Engineer: The target is a YolD-like family protein from Cohnella: MRDGSEGKARGDSEFPGLDPQVWEEILRVLLESYGHQTEARFQLYDPFEDCAVIGVVERVDPYNRTFTVDGERFKMVDIIGATVV

The starting binder is a nanobody: EVQLVESGGGVVQPGRSLRLSCAASGFTGPLYVDHWVRQAPGKGLEWIGNILVSIGTDYNPSLKSLVTISRDDSTNTLYLQMNSLRAEDTAIYYCARIEFELFGPPTEYWGKGTLVTVSS

Here is the predicted structure of the unmutated complex.
Amino acid sequence: MRDGSEGKARGDSEFPGLDPQVWEEILRVLLESYGHQTEARFQLYDPFEDCAVIGVVERVDPYNRTFTVDGERFKMVDIIGATVV
Amino acid sequence: EVQLVESGGGVVQPGRSLRLSCAASGFTGPLYVDHWVRQAPGKGLEWIGNILVSIGTDYNPSLKSLVTISRDDSTNTLYLQMNSLRAEDTAIYYCARIEFELFGPPTEYWGKGTLVTVSS
């Protein structure tokens, strides 16, 4: 049984709002890290903490919208910034 | 107005090789998977393989030794190289693009297909 969300008041704050240009840049970094094995830093959305993952993207799963760094899977929806190291 | 146009089909003798092309135009999404799929007369669709943008390929295991998928980013053209063709490779060959959005379902686009006939 799926727990329902607590309410729509969380919809706009769950994600700070991705500009399509920001999303395109995130994907560029993600695919560059995957394709050329370039180390990258991905800032992840967290309402309370500064969360980032740093490393080489080992896998990209567009169907599940996940990526893998150091054997750990992360959701693309959580990325709010990305840079090549 | 997005468009996928296959070309390179025709009549070819058994044992020969053939390269099919799929020209993509009008697409703006940065994350997509391109597929080759074929349909032999009177049969269902058979997946051949795919390519994630221009990086990683995956193939139907039964066809893996006979086919190669590649993409030329400068011309936005997807290729299917087929070797050692046999009569059972006679089919309409389609390219398809699945574009992925961060939010919402992916969108499928299909070409109209190109006919390959392998005949002695």
């Amino acid at each position: 049984m799926r727990d329902g969300s607590e309410g729509k008041a969380r919809g706009d704050s769950e994600f700070p709002g991705l500009d399509p240009q920001v999303w395109e840049e995130i994907l560029r970094v993600l695919l560059e890290s995957y394709g050329h094995q370039t180390e990258a830093r991905f800032q992840l959305y967290d309402p309370f903490e500064d969360c980032a993952v740093i490393g080489v993207v080992e896998r990209v799963d567009p169907y599940n919208r996940t990526f893998t760094v150091d054997g750990e899977r992360f959701k693309m929806v959580d990325i709010i910034g990305a840079t090549v190291v | 107005e997005v468009q996928l146009v296959e070309s390179g089909g025709g009549v070819v003798q058994p044992g020969r090789s053939l390269r099919l092309s799929c020209a993509a135009s009008g697409f703006t999404g940065p994350l997509y998977v391109d597929h080759w799929v074929r349909q032999a007369p009177g049969k269902g669709l058979e997946w051949i393989g795919n390519i994630l943008v221009s990086i990683g390929t995956d193939y139907n295991p039964s066809l893996k030794s006979l086919v190669t998928i590649s993409r030329d980013d400068s011309t936005n053209t997807l290729y299917l190289q087929m070797n050692s063709l046999r009569a059972e490779d006679t089919a309409i060959y389609y390219c398809a693009r699945i574009e992925f959005e961060l939010f919402g379902p992916p969108t499928e686009y299909w070409g109209k297909g190109t006919l390959v006939t392998v005949s002695s």

Where do they meet?

Analyst: The site includes the target's helical Trp23, Leu27, Tyr34, Met76 and Val77, strand residues Val60 and Arg65, and loop residues Pro62 and Tyr63. All three binder CDR loops reach it. Numbering is sequential along each chain, rather than following an antibody scheme. Every structure and effect on binding here is a computed estimate, not a measurement.

Engineer: Is the binder's p.Phe100His variant predicted to bind more strongly?

Analyst: No, it appears comparable, so Phe100 stays. Either ring at this CDR3 position rests against target Pro62 and Tyr63, which may explain the tolerance. The pose does shift, and binder Ile55 loses touch with target Leu31.

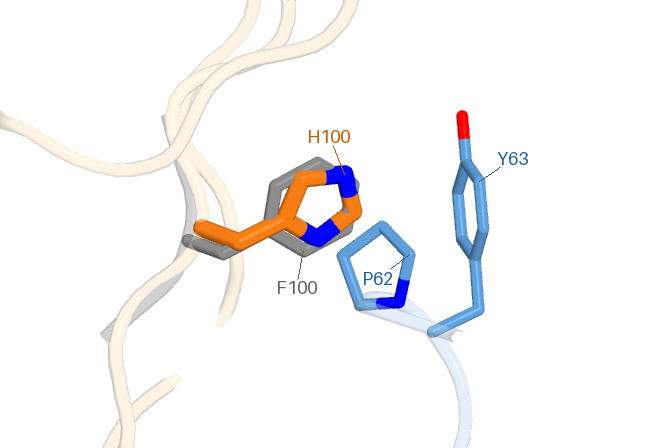
The p.Phe100His substitution, with the old side chain gray, the new one orange, and target Pro62 and Tyr63 blue. The close-ups each come from a single predicted structure, whose polar contacts are dashed; the discussion ignores those that don't recur across predictions.

Engineer: Does p.Ile55Gly favour binding or disfavour it?

Analyst: It disfavours predicted binding. Ile55 in CDR2 lies against target Leu31, Tyr34 and Gly35. Glycine has no side chain to cover that helical patch, a plausible cause, though the variant cannot be placed reliably.

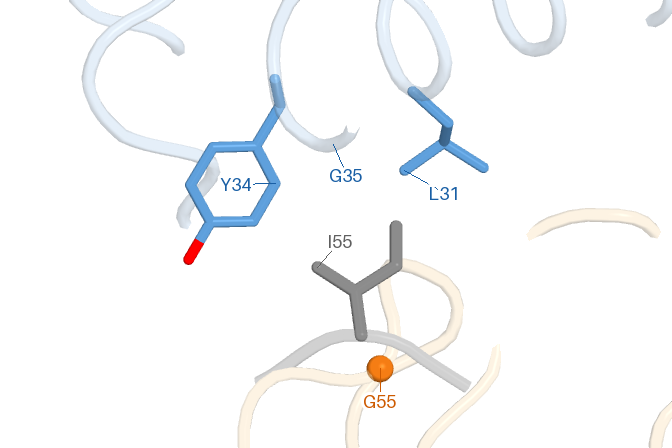
The p.Ile55Gly variant overlaid on the earlier pose, with target Leu31, Tyr34 and Gly35.

Engineer: What happens when the binder carries p.Val33Phe?

Analyst: Binding is expected to deteriorate. Val33 in CDR1 only grazes target Pro62 and Tyr63. A phenyl ring may be too bulky there, but no trustworthy pose is available to show crowding.

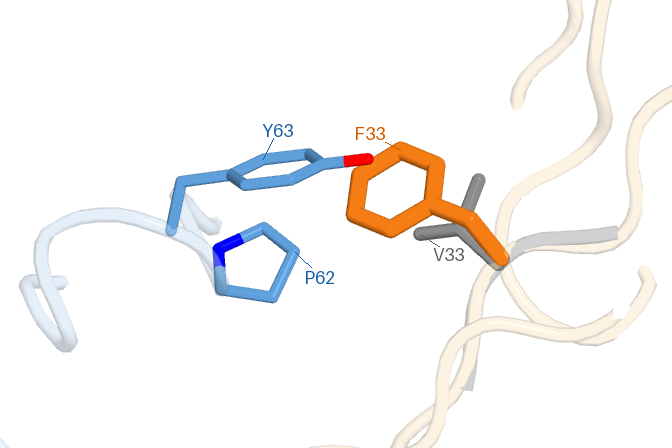
The p.Val33Phe variant overlaid on the earlier pose, with target Pro62 and Tyr63.

Engineer: Does binding rise after p.Phe103Gly?

Analyst: No, predicted binding falls. Phe103 in CDR3 meets target Phe15 and Val77, whereas the glycine variant's placement is uncertain. Losing the side chain may both remove nonpolar contact and loosen the loop.

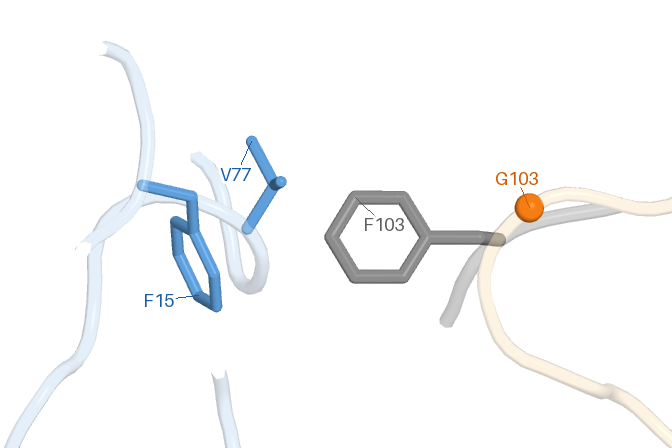
The p.Phe103Gly variant overlaid on the earlier pose, with target Phe15 and Val77.

Engineer: Is p.Leu31Val predicted to strengthen binding?

Analyst: No, it appears to weaken it. The binder's Leu31, in CDR1, touches target Leu27 and Pro62. The shorter valine may fail to bridge helix and loop, although its contacts cannot be assigned with confidence.

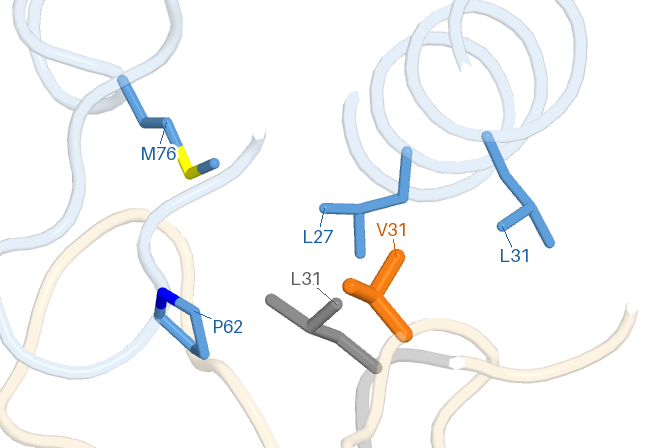
The binder's p.Leu31Val, with target Leu27, Leu31, Pro62 and Met76.

Engineer: Does p.Pro30Leu favour binding or disfavour it?

Analyst: It strongly favours predicted binding, giving the best design so far. Pro30 in CDR1 touches only target Leu27, while leucine also reaches Glu24 and Arg28. Those charged residues have hydrocarbon stems that a nonpolar side chain can lie against. Broader coverage of the helix seems to outweigh binder Ile55 losing target Leu31.

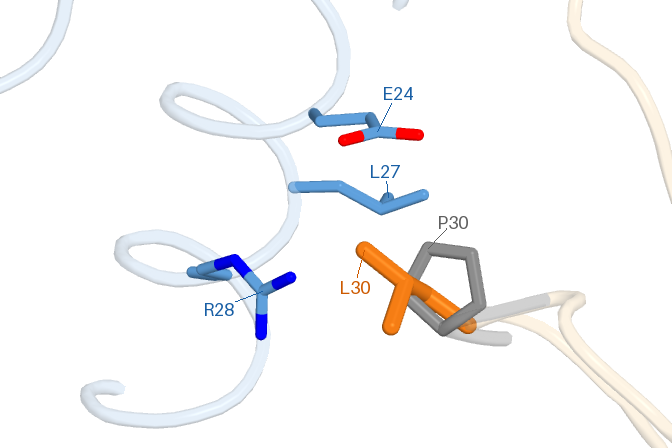
The p.Pro30Leu substitution, with target Glu24, Leu27 and Arg28.

Engineer: What happens when that design carries p.Leu30Ile?

Analyst: Modelled binding stays about level, so Leu30 remains. Isoleucine covers the same target Glu24, Leu27 and Arg28, suggesting that the position of the branch matters little.

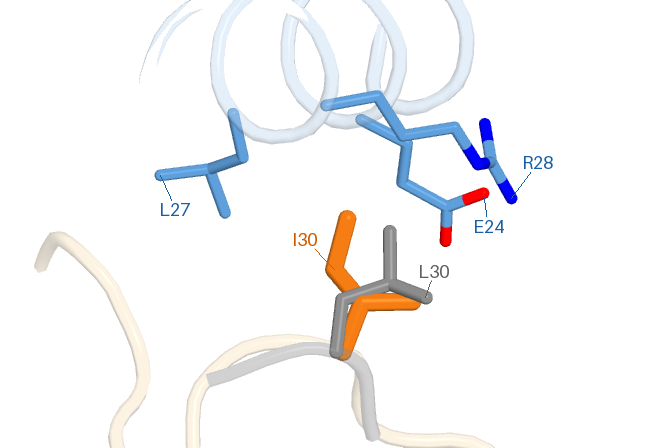
The p.Leu30Ile substitution, with target Glu24, Leu27 and Arg28.

Engineer: Does binding rise after p.Leu102Glu?

Analyst: No, it is predicted to fall sharply. Leu102 in CDR3 nestles against target Trp23, Met76 and Val77, and its backbone hydrogen-bonds to Arg65. Glutamate keeps only the Trp23 contact, and binder Ile98 loses target Tyr63. The cost of pulling a charge out of water into this greasy patch is a likely reason.

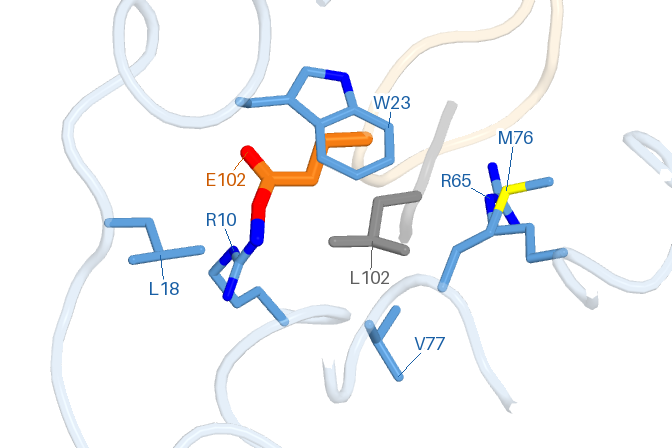
The p.Leu102Glu substitution, with target Arg10, Leu18, Trp23, Arg65, Met76 and Val77.

Engineer: Is the p.Phe100Leu variant predicted to bind more strongly?

Analyst: No, it appears to bind far more weakly. Leucine still touches target Pro62 and Tyr63, and binder Val33 now joins it there. However, binder Leu30 loses target Leu27 and Arg28, and binder Leu31 loses target Pro62. Since histidine is tolerated in the starting design, a flat ring at 100 may help seat the binder.

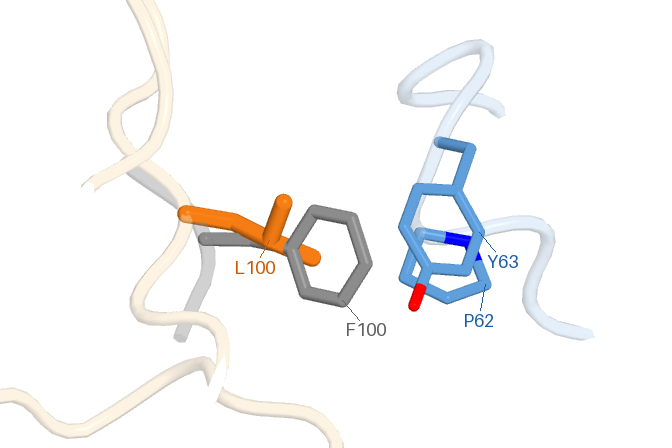
The p.Phe100Leu substitution, with target Pro62 and Tyr63.

Engineer: Does p.Ile98Glu favour binding or disfavour it?

Analyst: It greatly favours modelled binding and joins Leu30 in the best design so far. Ile98 in CDR3 simply leans on target Tyr63. Glutamate preserves that contact and adds a hydrogen bond. A carboxylate is a good acceptor for a tyrosine hydroxyl, which probably explains the gain.

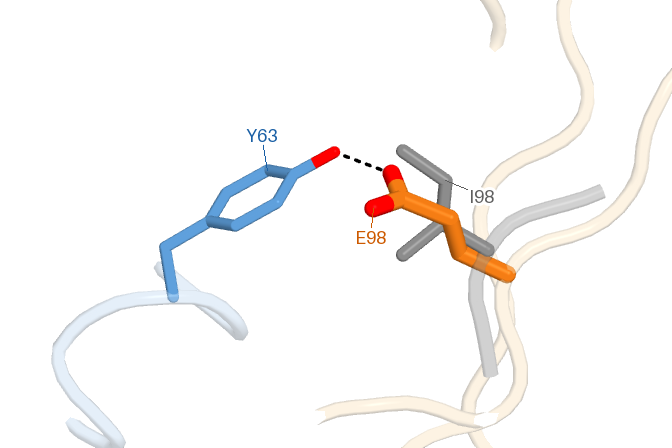
The p.Ile98Glu substitution, with target Tyr63.

Engineer: What happens when the binder carries p.Leu52Gly?

Analyst: Binding is expected to deteriorate. Leu52 in CDR2 spans target Tyr34, Val60 and Pro62, while glycine makes no lasting contact. Binder Ser54 picks up Tyr34 and Val60, hydrogen-bonding to the latter's backbone, but binder Ile55 loses target Tyr34 and Gly35. The serine apparently cannot replace the missing nonpolar bulk.

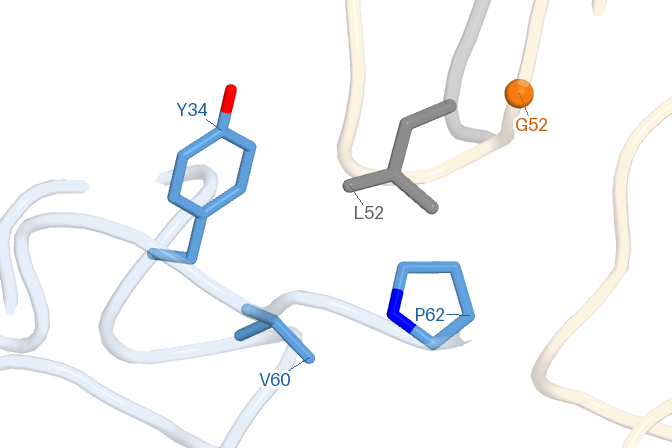
The p.Leu52Gly substitution, with target Tyr34, Val60 and Pro62.

Engineer: Does binding rise after p.Phe103Leu?

Analyst: No, the prediction stays flat, and Phe103 is kept. Leucine gives up target Phe15 and Val77 and merely brushes Pro16 and Arg65, while binder Phe100 gains contact with that arginine. The particular contacts of Phe103 thus seem dispensable, and glycine's problem may be more one of flexibility.

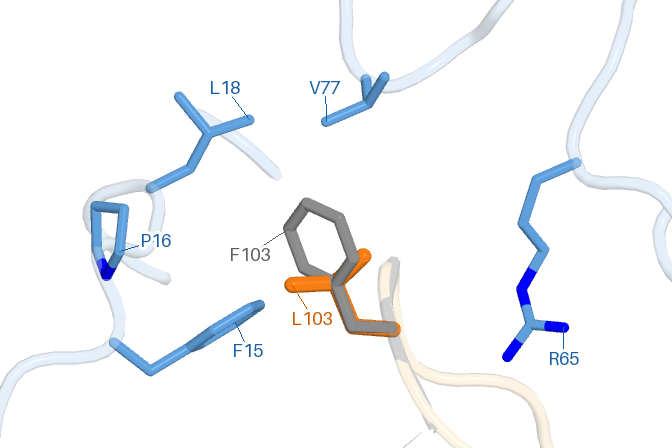
The p.Phe103Leu substitution, with target Phe15, Pro16, Leu18, Arg65 and Val77.

Engineer: Is the p.Gly56Ser variant predicted to bind more strongly?

Analyst: Yes, it appears to, so Ser56 joins Leu30 and Glu98 in the best design so far. Gly56 in CDR2 hardly reaches target Tyr34, whereas serine rests against it and forms a hydrogen bond. A small polar side chain seems to suit this tyrosine, which binder Leu52 and Ile55 already contact.

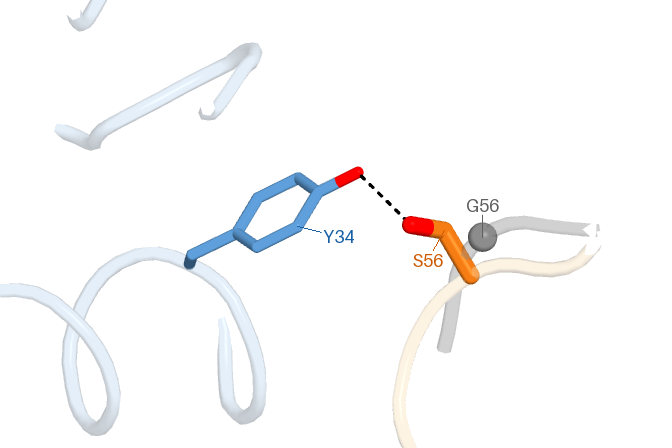
The p.Gly56Ser substitution, with target Tyr34.

Engineer: Does p.Phe103Met favour binding or disfavour it?

Analyst: Neither, the prediction suggests, so Phe103 stays. Methionine touches target Val77 as phenylalanine does in this design, and a flexible nonpolar chain appears sufficient.

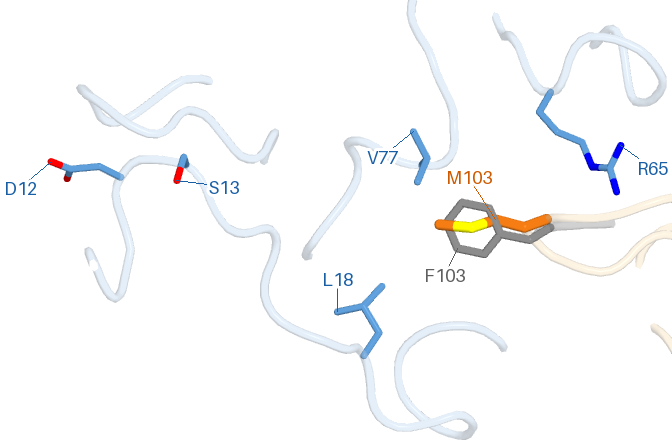
The p.Phe103Met substitution, with target Asp12, Ser13, Leu18, Arg65 and Val77.

Engineer: What happens with p.Phe103Leu now that the binder has Ser56?

Analyst: Predicted binding stays level, and leucine is not adopted. Contact moves from target Val77 to Phe15, so this step may simply exchange one nonpolar partner for another.

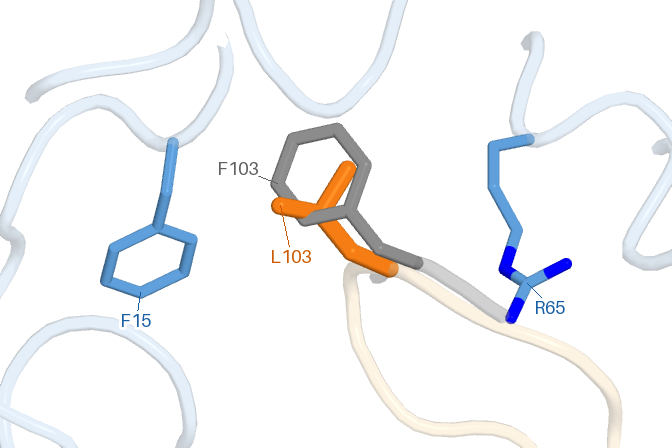
The p.Phe103Leu substitution, with the old binder overlaid on the new pose beside target Phe15 and Arg65.

Engineer: Does binding rise after p.Leu102Gln?

Analyst: No, computed binding stays flat, and Leu102 remains. Glutamine keeps target Trp23 but trades Met76 and Val77 for Gly17 and Leu18, hydrogen-bonding to the Leu18 backbone. Binder Phe103 also gains target Phe15 and Gly17. These contacts may compensate, and they suggest that glutamate's trouble is charge rather than polarity, though that substitution sits in an earlier design.

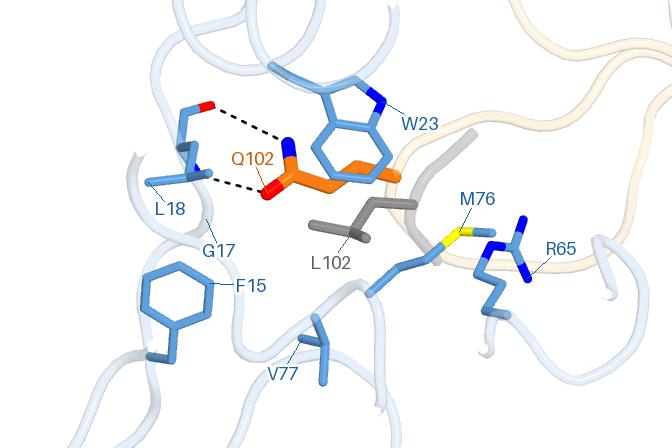
The p.Leu102Gln substitution, with target Phe15, Gly17, Leu18, Trp23, Arg65, Met76 and Val77.

Engineer: Is p.Leu30Met predicted to strengthen binding?

Analyst: No, it appears comparable, so Leu30 stays. Methionine, also sizeable and nonpolar, covers the same target Glu24, Leu27 and Arg28. Binder His35 loses its hydrogen bond to target Tyr63 with no evident net cost.

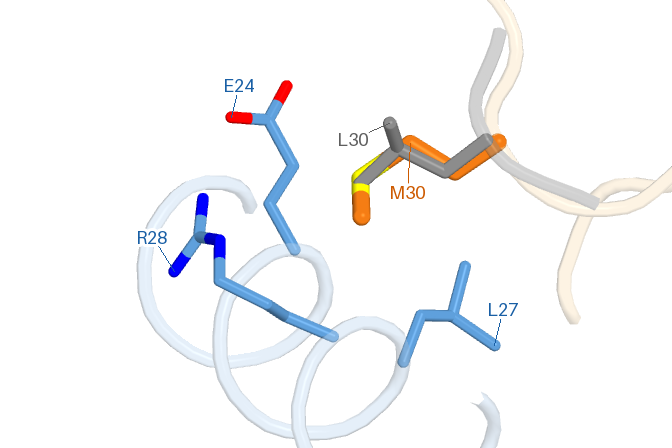
The p.Leu30Met substitution, with target Glu24, Leu27 and Arg28.

Engineer: Does p.Ile55Ser favour binding or disfavour it?

Analyst: It strongly disfavours predicted binding. Ile55 covers target Tyr34 and Gly35, but serine finds no consistent partner. Binder Leu52 also loses target Tyr34 and Val60. New contacts from binder Val33 to target Pro62 and binder Ser54 to target Tyr34 apparently fall short. Together with the glycine variant, this suggests that position 55 needs nonpolar bulk.

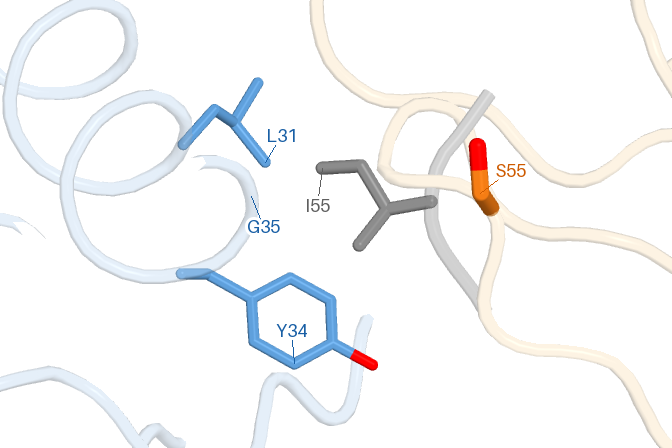
The p.Ile55Ser substitution, with target Leu31, Tyr34 and Gly35.

Engineer: What happens when the binder carries p.Glu101Gly?

Analyst: Binding is expected to stay level, so Glu101 remains. This CDR3 residue hydrogen-bonds to target Arg65 through its backbone, as glycine also does, which probably makes the side chain expendable. Binder Phe103 gains a backbone hydrogen bond to the same arginine, while binder Leu102 loses target Met76.

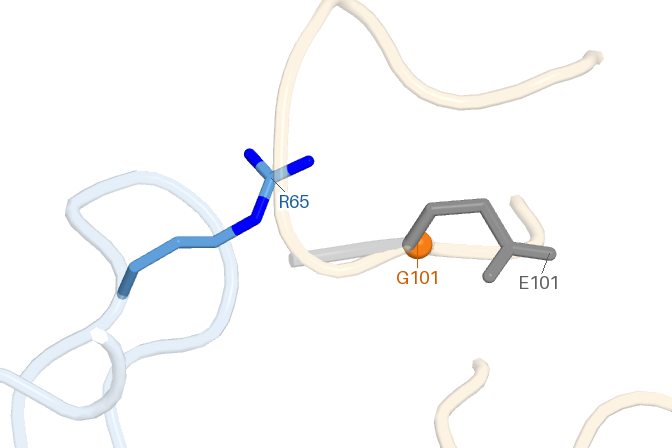
The p.Glu101Gly substitution, with target Arg65.

Engineer: Which design ranks best overall?

Analyst: The p.Pro30Leu/p.Gly56Ser/p.Ile98Glu variant, which has a confidently modelled interface and is predicted to bind far better than the start: EVQLVESGGGVVQPGRSLRLSCAASGFTGLLYVDHWVRQAPGKGLEWIGNILVSISTDYNPSLKSLVTISRDDSTNTLYLQMNSLRAEDTAIYYCAREEFELFGPPTEYWGKGTLVTVSS

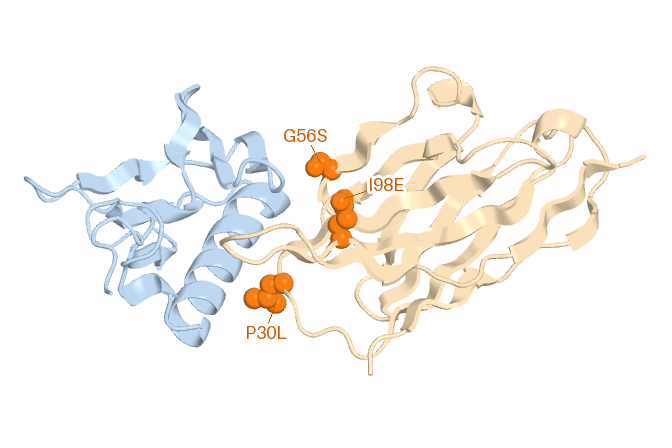
The whole final complex, with the target pale blue, the binder pale orange, and side chains that differ from the start as orange spheres.

Engineer: What does this target want from a binder?

Analyst: The predictions favour nonpolar coverage combined with hydrogen bonds to the target's tyrosines. In CDR1, that means leucine, isoleucine or methionine at 30 against target Glu24, Leu27 and Arg28, with binder Leu31 beside it. In CDR2, bulky Leu52 and Ile55 join hydrogen-bonding Ser56 around target Tyr34. In CDR3, Glu98 bonds to target Tyr63, and a flat ring at 100 meets target Pro62 and Tyr63.

Binder position 102 accepts leucine or neutral glutamine near target Trp23, and 103 accepts phenylalanine, leucine or methionine. The binder's backbone at 101 and 104 engages target Arg65. The predictions argue against glycine at binder positions 52, 55 or 103, serine at 55, valine at 31, phenylalanine at 33, leucine at 100 and glutamate at 102.